The target is the multiple antibiotic resistance operon transcription repressor MarR from Faecalicoccus, possibly one domain of it.

Target sequence: MENRNAKILIGLSRNVHALHRQTAQLLLKHHITLSQFGVLEVLYSKGDLRIGEVQDKILSSTGTMPTILKNLERRQYIQKMVDPQDKRATKLHLLDKGKDLVEKVLPENLKQIEQYCSHLSEDEKEELIHLLKKLGGK

Starting nanobody: QVQLQESGGGLVQPGGSLRLSCAASGSINRLALVGWYRQAPGKQREPVAISKPGDSTDYAEPVKGRFTISRDNAQNKVYLQMNSLKPEDTAVYYCWLLRYFQIEESWGQGTQVTVSS

This is the structural model for those sequences.
């Protein structure tokens, strides 16, 4: 019985790592990291945001955000702007180059996820989703 | 944080039609998964119609050919056209949005659809 708890952890970890590797491989074709793409996607989905708001919505350390943003700005994926509602704050804006990249990549990534899950029947997907929610206390 | 508000529910006779509308408080772009779920009394909430990136849609088997999902990304709205309604379609209908990359899922408050003579 206790061996099943460790097997659950291993199973979750293996699948998350496999999905992230798949996404990173897709992004490599565009010379962009998973963290950099995360910034672009959150701006695409939510519009202009302050730097702290972007940081809170993606998986990155505080120590890497300035480097990520400098890279994206240099490559003209984003630009920094003064927040019109708080001139001490910086907002990030997704430029057309960044929008085009997200719109090209994300549908391909969703197809990869659909293929990854294709070994499961629709009933098995429903049960897995149910069990994952139960595991997290939802 | 997107807030979703449904409208268009009500009482309708069998064979009738309703159009549900969902207004989002923020951007619904072409890359979000958006759709409709329903929950009949005593049953679990179930997917009805899902609009996916890449112009793909999924419909639950009982509603295929009768229901049509559409979305207006410019106005941040999602629609469900429900034709040939049956008593079995009686449920609370929920608007739903998922941005999987941001681990964000949003639900509306629900709108009642009742199909009864």
């Amino acid at each position: 019985m206790e061996n099943r708890n460790a097997k659950i952890l291993i199973g979750l970890s293996r699948n998350v790592h496999a999905l992230h590797r798949q996404t990173a491989q897709l992004l490599l074709k565009h010379h962009i990291t998973l963290s950099q793409f995360g910034v672009l996607e959150v701006l695409y989905s939510k519009g202009d945001l302050r730097i702290g708001e972007v940081q809170d919505k993606i998986l990155s350390s505080t120590g890497t955000m300035p480097t990520i943003l400098k890279n994206l700005e240099r490559r003209q994926y984003i630009q920094k702007m003064v927040d019109p509602q708080d001139k001490r704050a910086t907002k990030l804006h997704l430029l057309d180059k960044g929008k085009d990249l997200v719109e090209k990549v994300l549908p391909e990534n969703l197809k990869q996820i659909e293929q990854y899950c294709s070994h499961l029947s629709e009933d098995e997907k429903e049960e897995l989703i149910h069990l994952l929610k139960k595991l997290g206390g939802k | 944080q997107v807030q979703l508000q449904e409208s268009g529910g009500g009482l309708v006779q069998p064979g009738g039609s309703l159009r549900l509308s969902c207004a989002a408080s923020g951007s619904i772009n072409r890359l979000a998964l958006v759709g409709w779920y329903r929950q009949a009394p005593g049953k679990q909430r179930e997917p009805v119609a899902i609009s996916k990136p890449g112009d793909s849609t999924d419909y639950a088997e009982p509603v295929k050919g009768r229901f049509t999902i559409s979305r207006d990304n410019a106005q941040n709205k999602v629609y469900l056209q429900m034709n040939s309604l049956k008593p079995e379609d009686t449920a609370v209908y929920y608007c739903w949005l998922l941005r999987y990359f941001q681990i964000e899922e949003s639900w509306g408050q629900g709108t009642q659809v009742t199909v009864s003579s």

Every structure here, and every effect on binding, was computed rather than measured at the bench, so whether any of these designs really binds is unknown. Residues are numbered sequentially along each chain, not by an antibody scheme.

The first trial made a single swap, p.Gln102Leu, in the nanobody's third binding loop (CDR3). In the starting design, which served as the first template, Gln102 hydrogen-bonded to the target's Glu41 and lay against Glu41 and Val42. The variant was predicted to bind far worse, and the template stayed as it was. No reliable placement of the new leucine emerged, so there are no new contacts to read. A likely factor is that leucine, being nonpolar, cannot replace the hydrogen bond to Glu41.

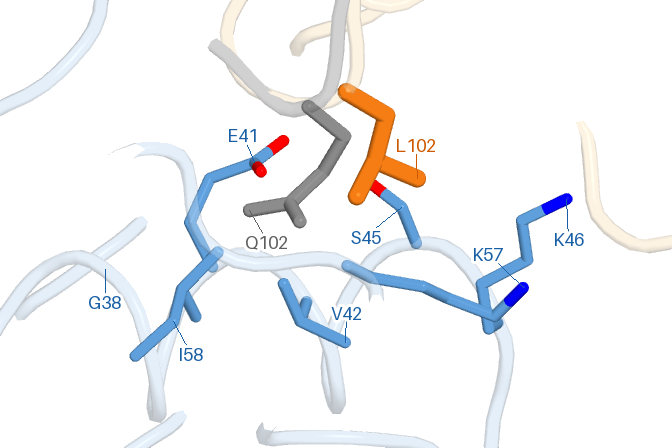
Close-up of p.Gln102Leu, with the old side chain in gray, the new one in orange and target residues including Glu41, Val42 and Lys46 in blue. The close-ups each come from a single predicted structure, whose polar contacts are dashed; the text goes by what most predictions agree on, which may be fewer bonds.

Trial two moved to the first binding loop (CDR1) with p.Leu31Ile. The template's Leu31 sat among the target's Tyr44, Val102, Glu103, Leu106 and Pro107. With isoleucine there, the nanobody was predicted to bind better, and the swap was carried forward. Ile31 touched Glu41, Tyr44, Val102 and Leu106, while the binder's Phe101 lost its contact with Leu106. That exchange does not clearly explain the gain. Leucine and isoleucine are equally greasy and differ only in where they branch, so shape is the probable reason.

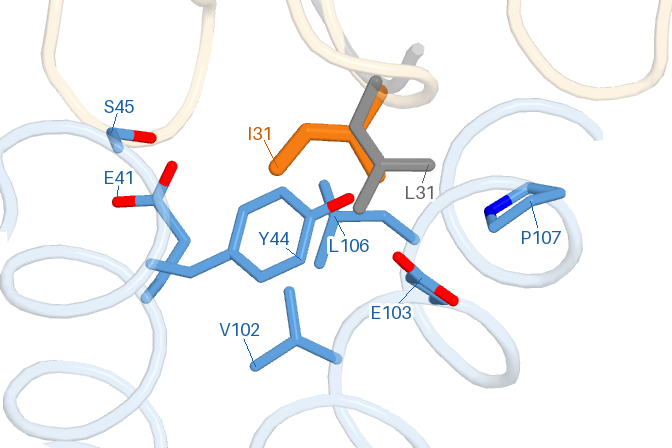
Close-up of p.Leu31Ile beside the target's Tyr44, Val102, Glu103, Leu106 and Pro107.

The third trial paired two neighbors in CDR3, p.Phe101Trp and p.Gln102Leu, the second of them familiar from the first trial. In the template, Phe101 lay against the target's Leu34, Phe37, Gly38 and Glu41, and Gln102 still had its hydrogen bond to Glu41 and its contacts with Glu41 and Val42. Together the swaps were predicted to improve binding, and both entered the template. Trp101 now met Glu41 and Leu106, and Leu102 lay against Val42, Ser45 and the Lys46 side chain. Nearby, the binder's Arg99 gained a hydrogen bond to the backbone of Ser45, while Tyr100 lost one to the backbone of Leu106. The larger tryptophan may have given Leu102 a setting it lacked in the first trial, though the template had also gained Ile31 since then.

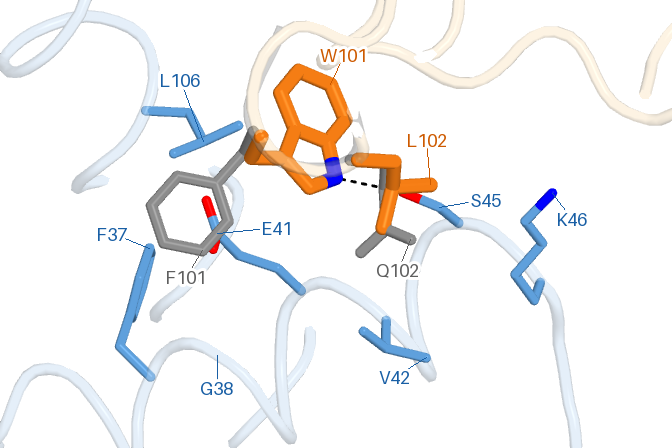
Close-up of p.Phe101Trp and p.Gln102Leu, with the target's Phe37, Glu41, Val42, Lys46 and Leu106.

Trial four tested p.Lys52Glu in the second binding loop (CDR2). Lys52 formed a salt bridge with the target's Glu114 and lay along Leu110. The variant was predicted to bind far worse, so lysine stayed. The complex could not be placed with any confidence, but the charges offer a plain explanation: the swap would set a negative side chain near Glu114, where a positive one had been.

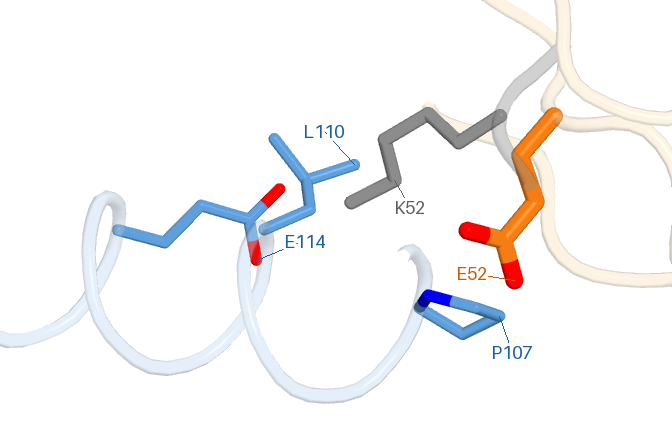
Close-up of p.Lys52Glu, laid onto the earlier design's pose, with the target's Pro107, Leu110 and Glu114.

Trial five brought p.Ile103Lys, again in CDR3. Ile103 had no steady contact with the target. The lysine version was predicted to bind better, and it became the new template. Lys103 now lay against Leu59, a target residue in a loop rather than a helix. The likely benefit is reach, since lysine's long side chain has a greasy stretch that can lie against a leucine.

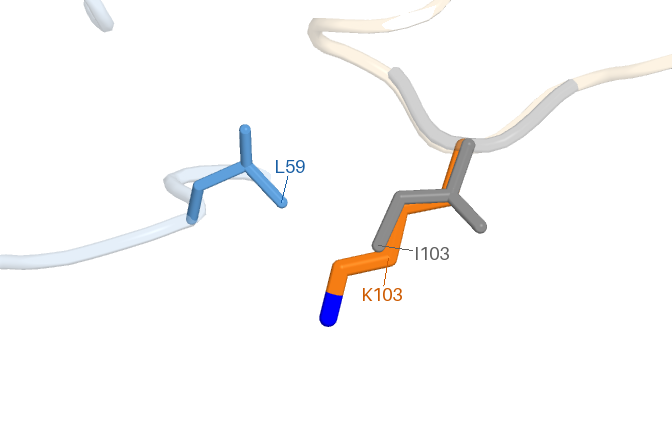
Close-up of p.Ile103Lys and the target's Leu59.

The sixth trial combined p.Ile31Leu with p.Trp101Phe, returning both positions to their starting residues. In the template, Ile31 touched the target's Glu41, Tyr44, Val102 and Leu106. Trp101 reached Thr23, Phe37, Glu41, Leu59 and Leu106, and hydrogen-bonded to Asn109. The double variant was predicted to bind far worse and was set aside. It yielded no dependable pose, and the two effects cannot be separated. It did restore the trio of Leu31, Phe101 and Leu102 from the first trial, which had fared just as badly, so Leu102 probably depends on its neighbors.

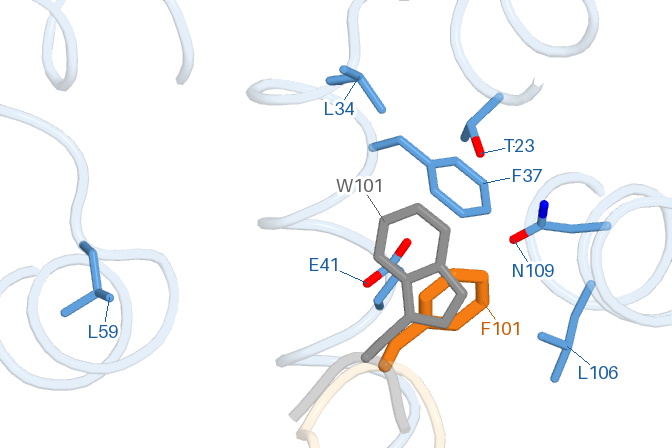
Close-up of p.Trp101Phe, with the target's Thr23, Phe37, Glu41, Leu106 and Asn109.

Trial seven kept Ile31 but tried p.Trp101Phe again, this time with p.Asn29Thr in CDR1. Asn29 rested on the target's Tyr44, and Trp101 had the broad contacts just described. This pair, too, was predicted to bind far worse, leaving the template unchanged. Thr29 still touched Tyr44, but Phe101 kept only Phe37 and Glu41. The binder's Tyr100 also lost its contacts with Leu106 and Asn109, including a hydrogen bond to Asn109. Phenylalanine's smaller side chain, which cannot hydrogen-bond as tryptophan's can, may account for much of this, although Thr29 was not tested alone.

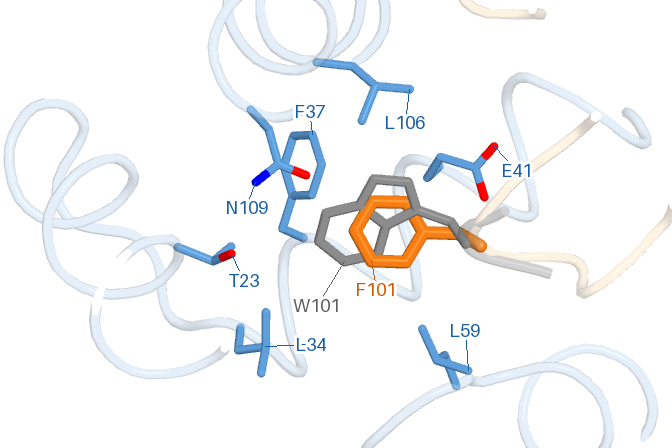
Close-up of p.Trp101Phe, with the target's Thr23, Phe37, Leu59, Leu106 and Asn109.

In trial eight, two adjacent CDR1 residues changed: p.Arg30Trp and p.Ile31Trp. Arg30 made a salt bridge with the target's Glu103, while Ile31 sat among Glu41, Tyr44, Val102 and Leu106. The prediction was much weaker binding, and neither swap was kept. Trp30 hydrogen-bonded to Tyr44 and Glu103 and lay against Glu103 and Pro107, and Trp31 touched Tyr44, Ser45 and Leu106. Arg99 lost its hydrogen bond to the Ser45 backbone, and Tyr100 its contact with Leu106. Two bulky side chains next to each other may have disturbed the neighboring contacts, but the trial cannot say which mattered more.

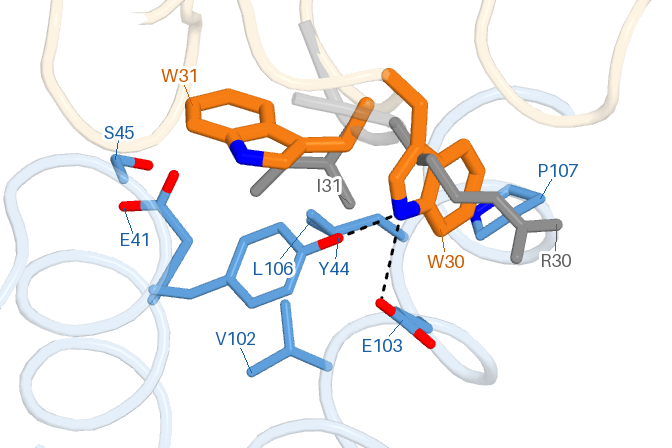
Close-up of p.Arg30Trp and p.Ile31Trp, with the target's Tyr44, Ser45, Glu103, Leu106 and Pro107.

Trial nine joined p.Ile31Tyr in CDR1 to p.Leu102Phe in CDR3. Ile31 had the same neighbors as before, and Leu102 lay against the target's Glu41, Val42 and Lys46. Binding was again predicted to be far worse, and the template held. With no trustworthy pose, the contacts cannot explain the drop. Both new side chains are larger and aromatic, so crowding is possible at either position.

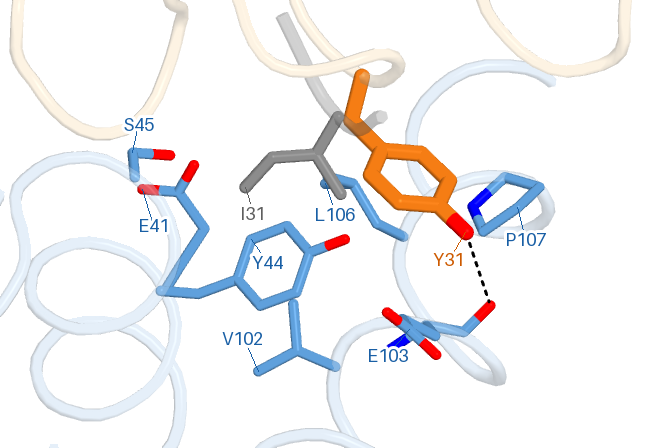
Close-up of p.Ile31Tyr, with the target's Glu41, Tyr44, Val102 and Leu106.

The tenth trial returned to position 31 with one swap, p.Ile31Val. The isoleucine still touched Glu41, Tyr44, Val102 and Leu106 on the target. Predicted binding was about the same, and the template kept its isoleucine. Val31 met Tyr44, Val102, Glu103 and Leu106, giving up Glu41, and Tyr100 no longer touched Leu106. Valine is only slightly smaller than isoleucine and branches at the same point, which probably explains the small difference.

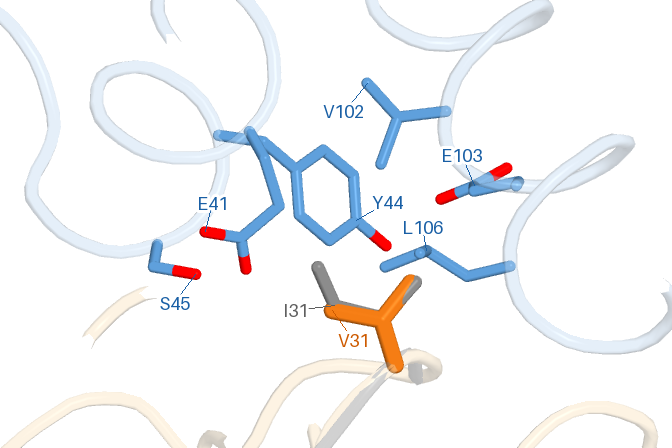
Close-up of p.Ile31Val, with the target's Glu41, Tyr44, Val102, Glu103 and Leu106.

Trial eleven made p.Arg30Lys in CDR1 and p.Asp55Gly in CDR2. Arg30 held its salt bridge with the target's Glu103, and Asp55 had no steady contact with the target. The pair was predicted to bind better, and both swaps were carried forward. Lys30 kept the salt bridge, and Gly55 touched nothing steadily, so the contacts do not explain the gain. Removing a negative charge from a binder that faces several target glutamates may have helped, but neither swap was tried alone.

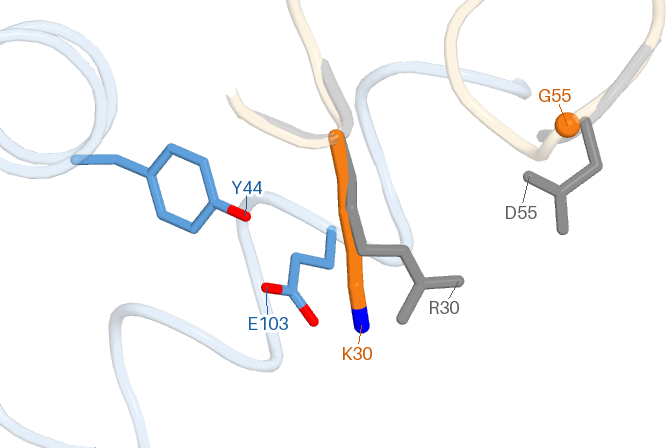
Close-up of p.Arg30Lys and p.Asp55Gly, with the target's Tyr44 and Glu103.

Trial twelve placed p.Gly54Asn in CDR2. Gly54 only grazed the target's Pro107. The variant was predicted to bind worse, so glycine remained. Asn54 made fuller contact with Pro107, yet Tyr100 lost its contact with Leu106 and its packing against Asn109. The added side chain may have taken up room that the glycine left free.

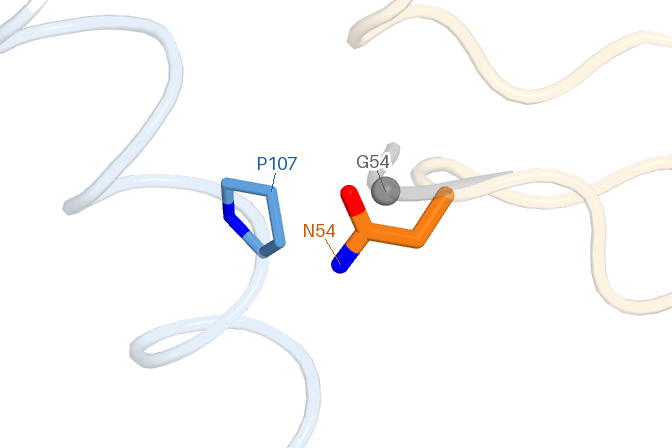
Close-up of p.Gly54Asn and the target's Pro107.

Trial thirteen changed two CDR3 residues, p.Tyr100Leu and p.Leu102Trp. Tyr100 lay against the target's Leu106, Asn109 and Ile113 and hydrogen-bonded to Asn109, while Leu102 touched Glu41, Val42, Ser45 and Lys46. Predicted binding fell sharply, and the template was left alone. Leu100 kept only Ile113. Trp102 hydrogen-bonded to Glu41 and touched Glu41, Val42, Lys57 and Ile58. Elsewhere, Arg99 lost its bond to the Ser45 backbone and Lys103 its contact with Leu59. Leucine has no hydroxyl with which to replace tyrosine's hydrogen bond, a plausible part of the loss, but the swaps were not separated.

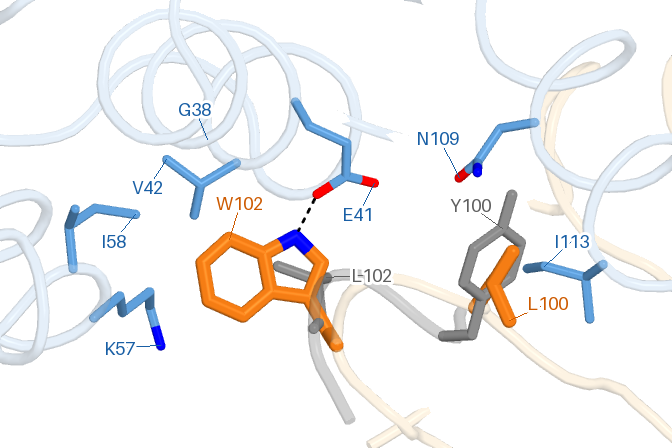
Close-up of p.Tyr100Leu and p.Leu102Trp, with the target's Glu41, Val42, Lys57, Asn109 and Ile113.

The fourteenth trial was p.Pro53Leu in CDR2. Pro53 lay against the target's Pro107 and Leu110. The leucine variant was predicted to bind far worse and was not kept. Leu53 actually touched Leu106 as well as Pro107 and Leu110, but Lys52 lost its contact with Leu110, Tyr100 with Leu106, and Lys103 with Leu59. Leucine is more flexible than proline, so the loop may have held its neighbors less well.

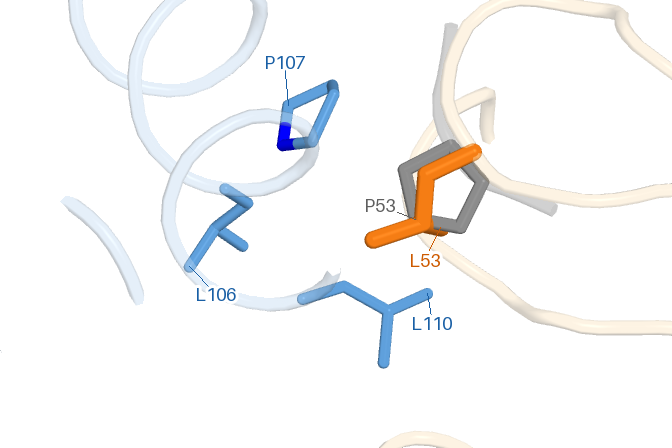
Close-up of p.Pro53Leu, with the target's Leu106, Pro107 and Leu110.

The fifteenth trial made p.Leu102Val in CDR3. Leu102 was still in touch with the target's Glu41, Val42, Ser45 and Lys46. The valine version was predicted to bind worse, and leucine stayed. Val102 kept Val42, Ser45 and Lys46 but lost Glu41. Trp101 gained a hydrogen bond to Ser45, while Ile31 lost Glu41 and Tyr100 lost its packing against Leu106 and Asn109. Valine's shorter side chain probably fills this spot less fully.

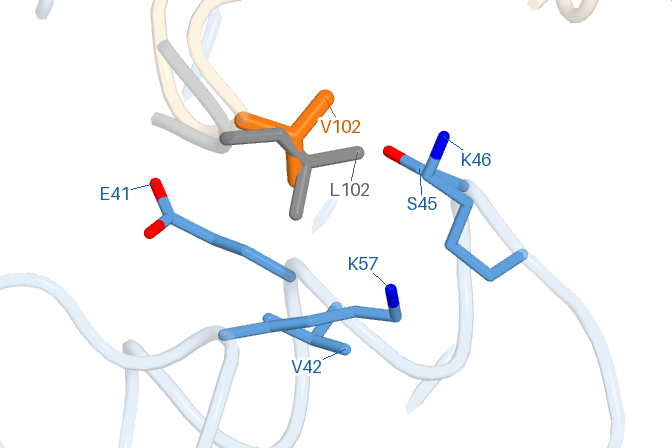
Close-up of p.Leu102Val, with the target's Glu41, Val42, Ser45 and Lys46.

That was the last trial, and the best design overall is the template set in trial eleven. It carries p.Arg30Lys, p.Leu31Ile, p.Asp55Gly, p.Phe101Trp, p.Gln102Leu and p.Ile103Lys, and was predicted to bind far better than the starting nanobody.

Final nanobody: QVQLQESGGGLVQPGGSLRLSCAASGSINKIALVGWYRQAPGKQREPVAISKPGGSTDYAEPVKGRFTISRDNAQNKVYLQMNSLKPEDTAVYYCWLLRYWLKEESWGQGTQVTVSS

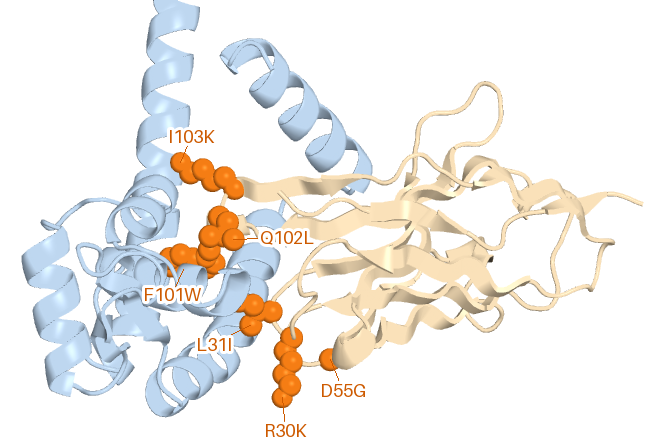
The whole final complex, with the target in pale blue, the binder in pale orange and the side chains that differ from the start shown as orange spheres.

What the predictions favor for this target is a greasy center with charges matched around it. At the center, position 31 suits a mid-sized side chain that branches close to the backbone: isoleucine and valine were about equal, and leucine alone was worse. Tyrosine and tryptophan appeared only in poor pairs, so their own effects remain uncertain. Tryptophan at 101 reaches Leu106 and Asn109, and both returns to phenylalanine went badly, though always with a second swap. Leucine at 102 did well beside Trp101 and Ile31 but poorly in the original setting, so these positions are best designed together. There, valine was worse, and the larger aromatics were tried only in failing pairs. Tyr100 is worth keeping for its contacts with Leu106, Asn109 and Ile113, although its replacement was never tested alone.

Around this center, the target's glutamates call for positive partners: Lys52 for Glu114, and lysine or arginine at 30 for Glu103. Reversing the charge at 52 was among the costly changes. On the other side, the binder's Glu104 pairs with the target's Lys46, a contact no trial tested. Lysine at 103 adds a useful reach to Leu59. In CDR2, the predictions favor keeping Pro53 and the small Gly54, even though their replacements touched the target more. That is a lesson in itself: a new contact is a poor trade if it disturbs the neighbors that hold the rest of the interface.